Modelling nanobody replacements against a DUF5802 family protein

The target was a DUF5802 family protein from Haloarchaeobius.

Target sequence: MFEALSSGFVVGQLSVLPTVGERPTLGEPEFAAAVDSTGDRETGYLLAHLPGCYIRVWVDTTTPAETLAVPTATVVDCDLDEGPMPVLFARATTARYLDRWLW

Starting nanobody, numbered sequentially along the chain: EVQLVESGGGLVQAGGFLRLSCELRGSTSSLNNMAWFRQAPGKEREFVAGMLGDYPVTEFVKGRFTISRDNAKSTVYLQMSSLKPEDTAIYFCAREDSKWLNLDAEELAYWGRGTQVTVSS

No experiment stands behind these structures or binding outcomes; all are computed predictions.

With E59M and W100Q in place, predicted binding fell far below that of the starting design. The binder's Glu59, in CDR2, had no steady partner, but Trp100 in CDR3 had rested against target Val10, Glu30, Phe31 and Ala34. The mutant could not be placed reliably on the target. Losing a broad aromatic ring from a mostly nonpolar patch was the likelier cause, though neither replacement was tested alone.

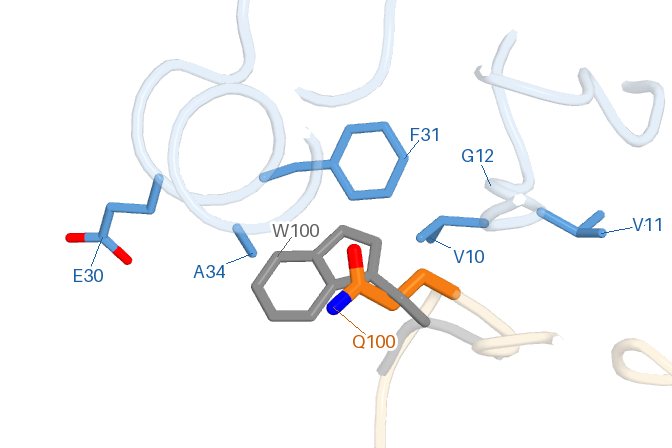
W100Q, with the old side chain gray, the new one orange, and target residues including Val10, Phe31 and Ala34 blue. In every panel, a dashed line is a polar contact in that particular model; the text follows the consensus of the predictions, so the two can differ.

The mutant combining Y55F, L101Y and D104N was predicted to be a far worse binder than the start, and had no dependable bound structure. Binder Tyr55 had touched target Pro86, and binder Leu101 had paired its backbone with target Val11. The binder's Asp104 had hydrogen-bonded to target Ser7 and Gly8 and formed a salt bridge with Arg91. Removing that charge or enlarging residue 101 could each have hurt.

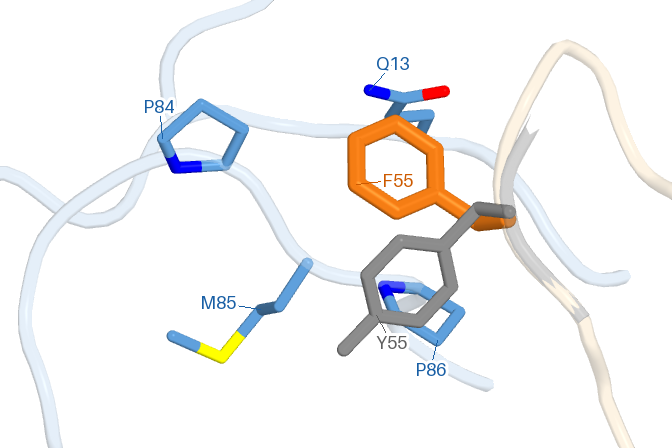
Y55F laid onto the earlier pose, near target Gln13, Pro84 and Pro86.

With L101F and L103Y, the binder appeared in the model to underperform the start badly. Its Leu101 and Leu103 had made backbone hydrogen bonds to target Val11 and Phe9, respectively, as neighbouring strands do in a sheet, while packing against the same residues. No convincing complex emerged, perhaps because the aromatic rings fitted poorly beside this pairing.

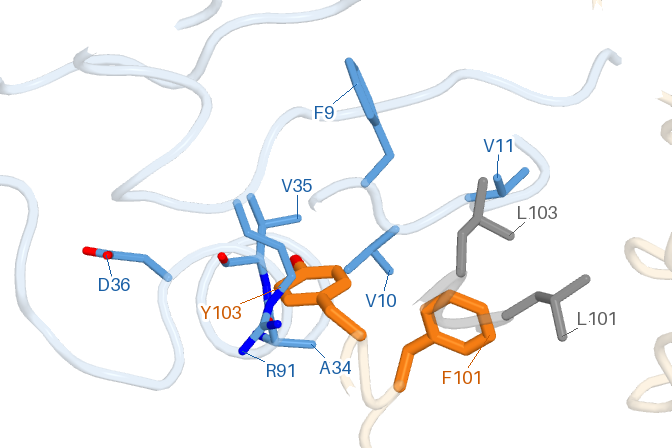
L101F and L103Y laid onto the earlier pose, near target Phe9, Val11 and Ala34.

L52I and Y55L rendered the binder stickier toward the target in the prediction. In CDR2, Ile52 kept leucine's contacts with target Val11, Gly12 and Gln13 and added Pro86. Where binder Tyr55 had met only target Pro86, Leu55 also reached Gln13, Pro84 and Met85. Together, the aliphatic side chains seemed to fit these strands more closely, and this mutant became the current lead.

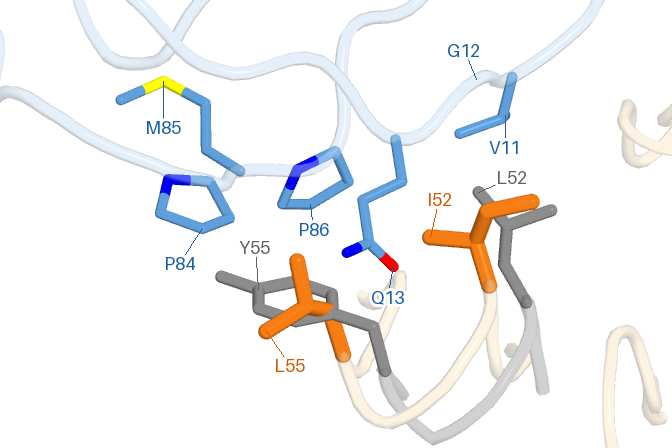
L52I and Y55L beside target Val11, Gln13 and Pro84 to Pro86.

When L103V and D104Q went into the current lead, expected affinity dropped steeply. Binder Leu103 had lain against target Phe9 and Val11, while binder Asp104 touched target Ser7 and bonded to the Gly8 backbone. The mutant's position was uncertain. Glutamine, longer than aspartate and uncharged, may have suited that loop poorly, but valine's share could not be separated.

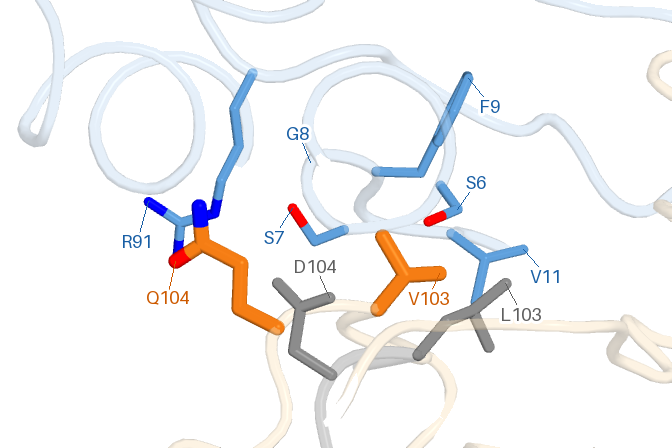
L103V and D104Q beside target Ser7, Gly8, Phe9 and Arg91.

Per the model, binding after N102P moved upward from the current lead. Both asparagine and proline at this CDR3 position only grazed target Phe9, Val10 and Arg91, and binder Trp100 lost its contact with target Val10, so contacts did not explain the gain. Proline restricts the backbone and may have held the neighbouring residues ready for strand pairing. The replacement was carried forward.

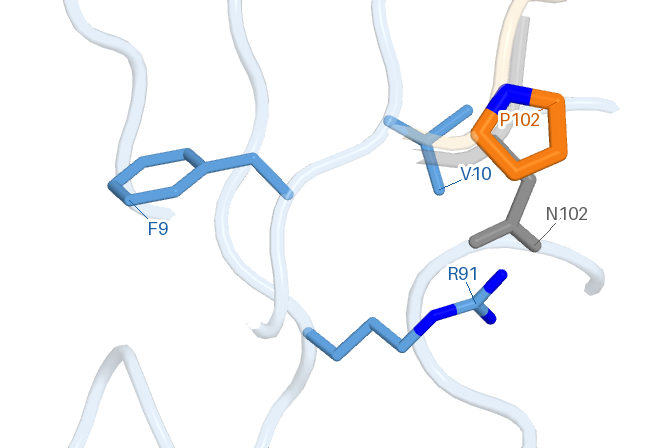
N102P beside target Phe9, Val10 and Arg91.

With K99L, W100L and L101A in place, computed binding fell sharply, leaving no trustworthy pose. The binder's Lys99 had formed salt bridges with target Glu28 and Glu66, its Trp100 had leaned on target Glu28 and Phe31, and its Leu101 had paired with target Val11. The mutant gave up a complementary charge and much nonpolar surface at once, and either loss could have mattered.

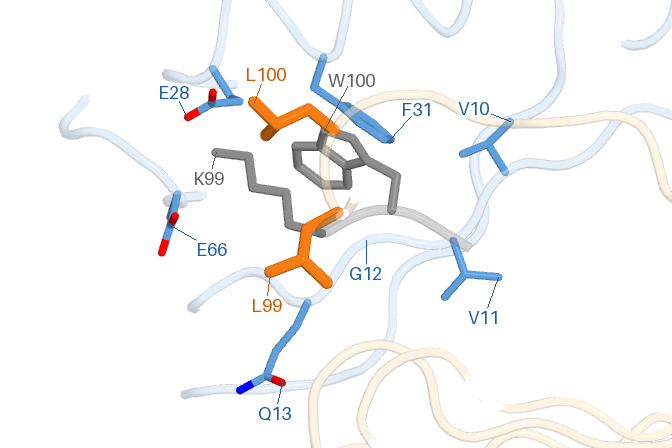
K99L and W100L laid onto the earlier pose, near target Glu28, Phe31 and Glu66.

V57I, L101I and P102K gave what was predicted to be a far worse binder than the current lead. Target Val11 had met both the side chain of binder Val57 and the backbone of binder Leu101. No reliable arrangement was found for the mutant. Lysine removed proline's constraint and may have brought a positive charge near target Arg91, although the isoleucines could also have disturbed the fit.

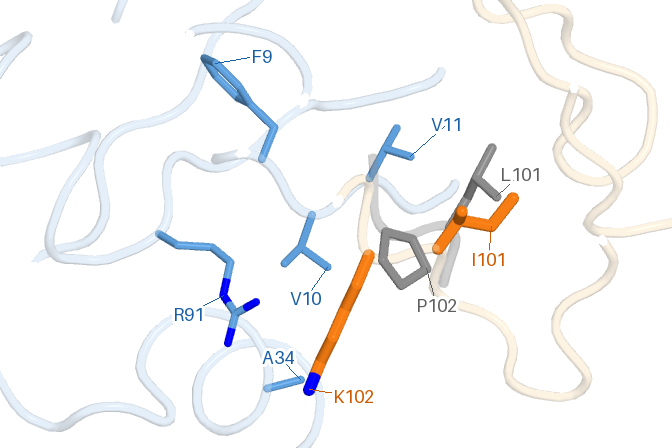
L101I and P102K beside target Phe9, Val11 and Arg91.

With L101R alone, the modelled binder fell far short of the current lead and found no settled position. Binder Leu101's steady contact had been a backbone hydrogen bond to target Val11, which arginine could in principle also make. The side chain therefore mattered too, probably because a long, charged group was hard to accommodate beside the paired strands.

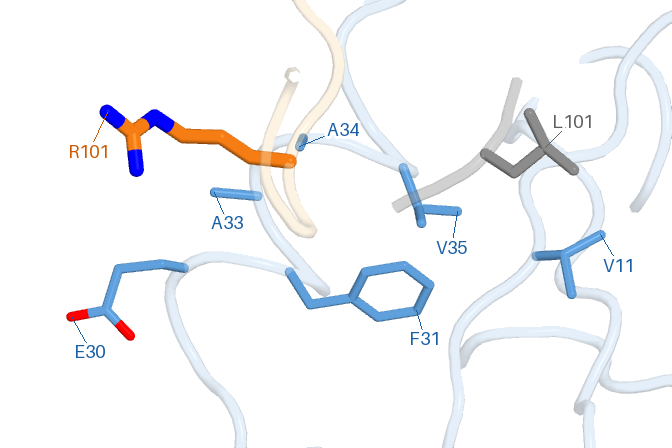
L101R laid onto the earlier pose, near target Val11, Phe31 and Ala34.

E59Y and L103N made the binder much less sticky in the prediction, with no credible complex. In the current lead, Glu59 had touched target His49 and Leu88, and Leu103 had covered target Phe9 and Val11. Tyrosine may have crowded the former site, or asparagine may have been too polar to lie against the target's Phe9 ring.

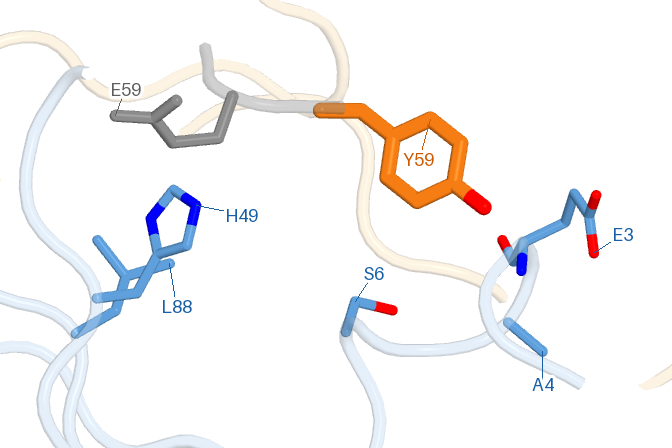
E59Y laid onto the earlier pose, near target His49 and Leu88.

When L55T and W100E were introduced, predicted affinity fell a long way. The binder adopted a different pose: residue 55 left target Gln13 and Pro84 to Pro86, and as threonine it hydrogen-bonded to target Ser7 and Gly8 and touched Phe9. Binder Glu100 had no steady contact, plausibly because a negative charge was unwelcome where tryptophan had met target Glu28 and Phe31. New hydrogen bonds alone were no sign of improvement.

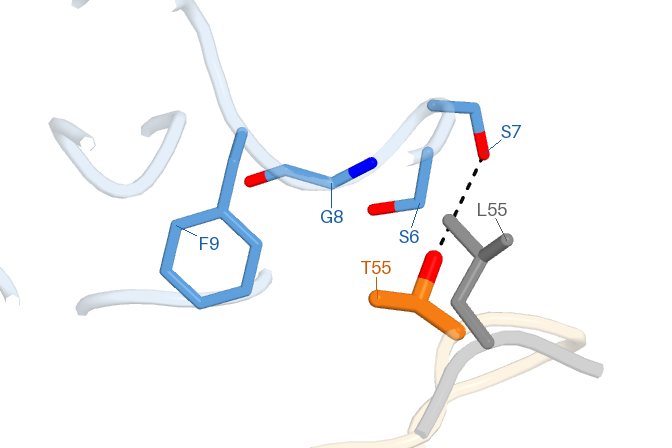
L55T near target Ser7, Gly8 and Phe9, with the old binder laid onto the new pose.

Per the model, binding after I52L and L55Y, which restored the starting CDR2, moved downward. Binder Leu52 kept isoleucine's partners, but Tyr55 held only target Gln13 and Pro84, losing Met85 and Pro86. Contacts elsewhere were both gained and lost. This supported keeping the binder's Ile52 and Leu55 as a pair.

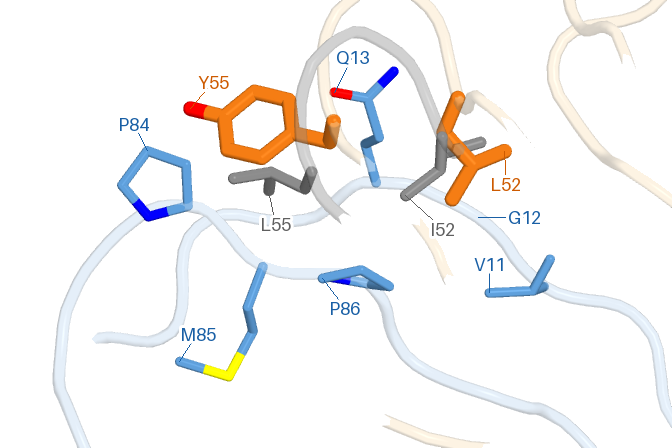
I52L and L55Y beside target Val11, Gln13 and Pro84 to Pro86.

With G53V, L101P and L103M in place, expected binding fell far below the current lead's, and the pose was unresolved. Binder Gly53 had only brushed target Gln13, whereas binder Leu101 and Leu103 had paired with target Val11 and Phe9. Proline lacks a backbone amide hydrogen, so at 101 it could have broken that pairing, though the other replacements might have contributed.

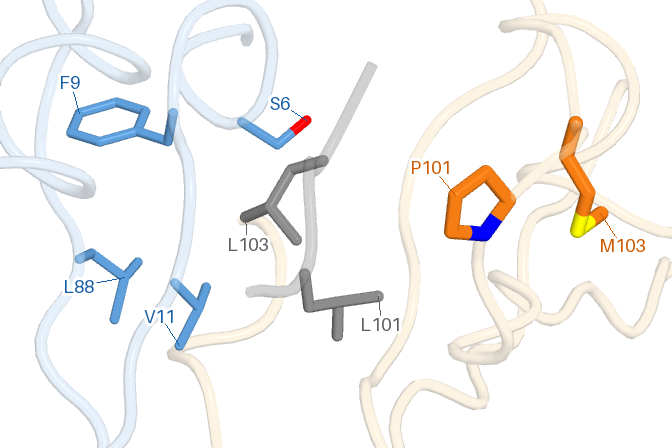
L101P and L103M laid onto the earlier pose, near target Phe9, Val11 and Leu88.

The mutant carrying I52L, L55I and P102N was predicted to bind worse than the current lead. Binder residues 52 and 102 kept their partners, but Ile55 reached only target Gln13 and Pro86, giving up Pro84 and Met85. Isoleucine branches closer to the backbone than leucine, so shape may have mattered here, as may the loss of proline's rigidity at 102.

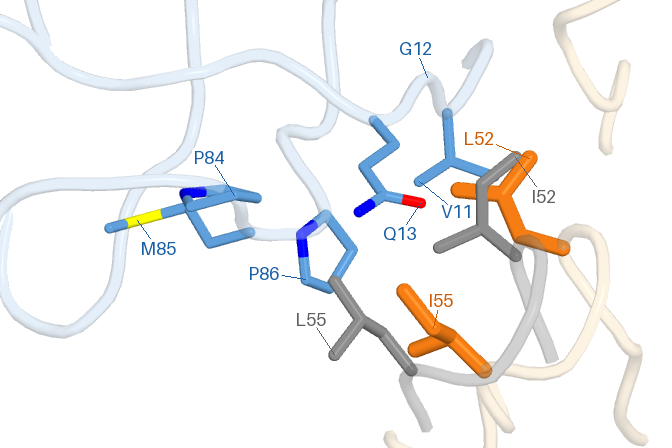
I52L and L55I beside target Gln13 and Pro84 to Pro86.

With K99R, L103T and E106S, the binder appeared in the model to outbind the current lead. Its Arg99 kept lysine's salt bridges to target Glu28 and Glu66 and added Glu30, as suits arginine's broad charged group. Binder Thr103 gave up leucine's contact with target Val11 but kept the pairing and packing with Phe9, and its hydroxyl bonded to the target backbone at Ser6 and Phe9. Binder residue 106 had no steady contact before or after. No replacement could be credited alone, and all three were carried forward.

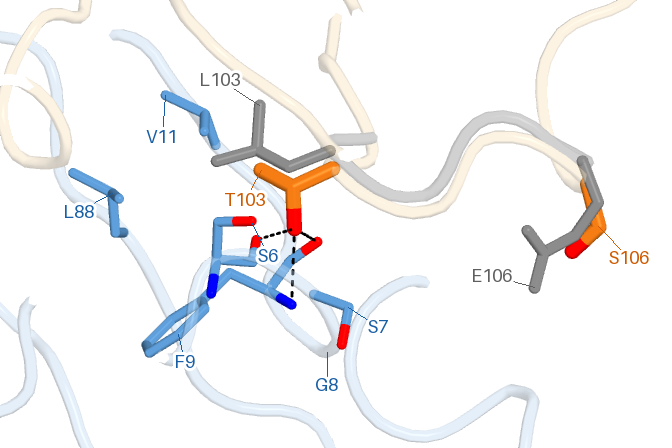
L103T and E106S, shown with target Ser6, Phe9 and Val11.

L55N rendered the new lead less sticky in the prediction. Binder Asn55 gained a hydrogen bond to target Gln13 and still touched Pro86, but lost leucine's packing against Gln13, Pro84 and Met85. Because the side chains are similar in size, this single replacement suggested that nonpolar coverage was worth more here than a hydrogen bond.

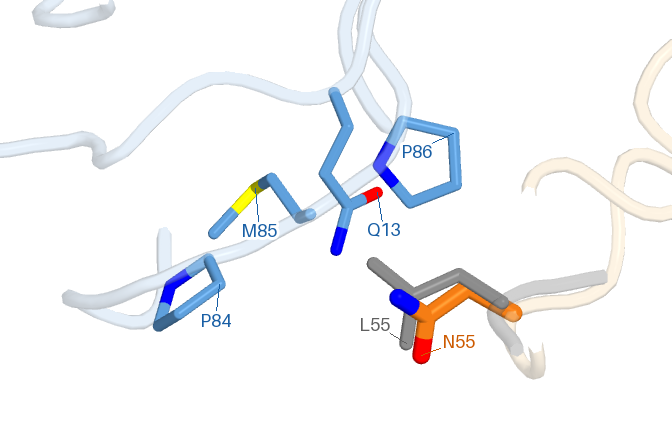
L55N beside target Gln13, Pro84, Met85 and Pro86.

When P102I and E107M went into the binder, computed affinity dropped heavily. Binder Glu107 had formed a salt bridge with target Arg91, which binder Pro102 had lightly brushed. Neither new residue held a steady contact, and binder Asp104 lost its bond to the target's Gly8 backbone. Lost charge pairing and a looser CDR3 were both plausible causes.

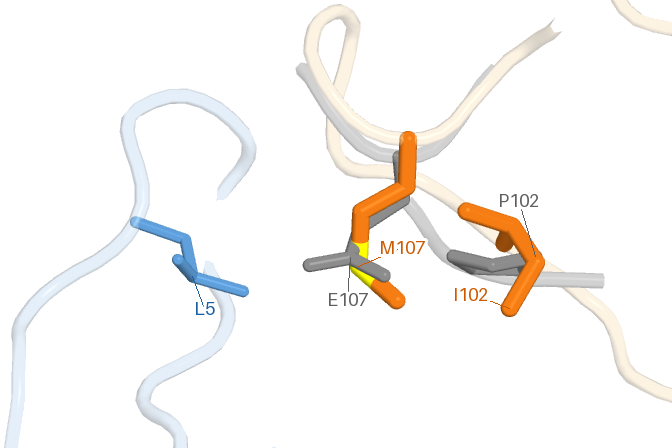
P102I and E107M, shown with target Leu5 and the old binder laid onto the new pose.

Per the model, binding after I52L, L55Y and T103L moved downward from the current lead. Binder Leu52 kept the same partners, while Tyr55 lost target Met85. Binder Leu103 regained target Val11 but lacked threonine's side-chain hydrogen bonds. The binder's Asp104 also let go of target Gly8 and Arg91, and target Glu3 gained a salt bridge with binder Arg38 but sat near the like-charged Glu46. Since the CDR2 pair had already lost ground without T103L, threonine's own contribution remained uncertain.

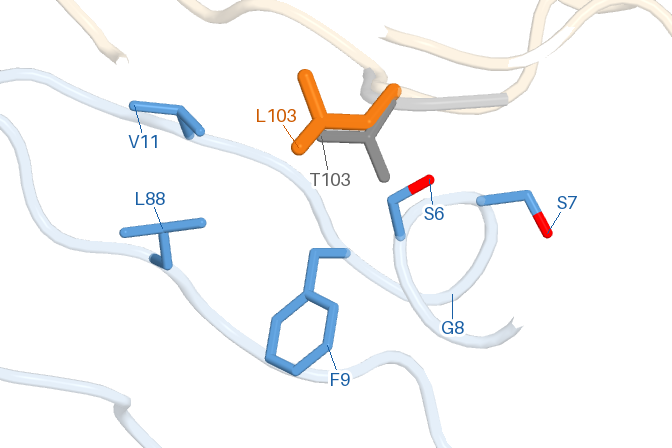
T103L beside target Ser6, Phe9 and Val11.

The best design overall carried L52I, Y55L, K99R, N102P, L103T and E106S. It was predicted to bind far better than the start, with a confidently modelled interface.

Final sequence: EVQLVESGGGLVQAGGFLRLSCELRGSTSSLNNMAWFRQAPGKEREFVAGMIGDLPVTEFVKGRFTISRDNAKSTVYLQMSSLKPEDTAIYFCAREDSRWLPTDASELAYWGRGTQVTVSS

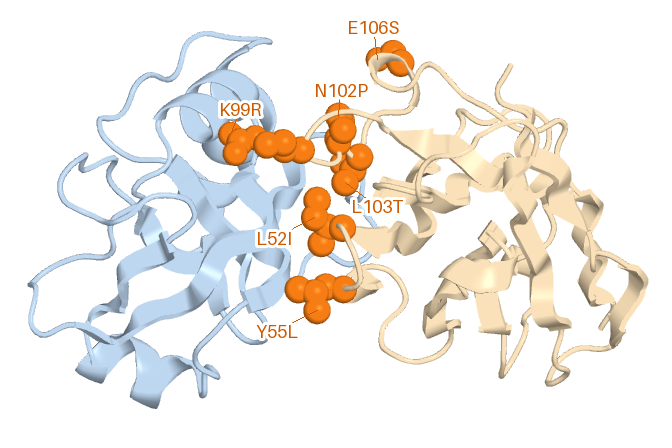
The final complex, with the target pale blue, the binder pale orange and side chains that differ from the start as orange spheres.

Against this target, the predictions favored a CDR3 whose backbone paired with target Val11 and Phe9 through binder positions 101 and 103. The preferred stretch had leucine at 101, proline at 102 and, in the best combination, threonine at 103. Around it, they favored a large aromatic Trp100 against the target helix bearing Phe31 and Ala34, a positive residue at 99 facing target Glu28, Glu30 and Glu66, and acidic residues at 104 and 107 facing target Arg91. In CDR2, aliphatic Ile52, Leu55 and Val57 covered the target strands around Val11 and Pro86, supported by framework Phe60 against target Phe9 and Leu88.

The clearest things to avoid in the binder were arginine at 101 and asparagine at 55, each predicted to weaken binding on its own. The predictions also disfavored other replacements of Leu101 and the loss of Trp100, Pro102 or the charges at 99, 104 and 107, though those warnings came from mutants with several replacements.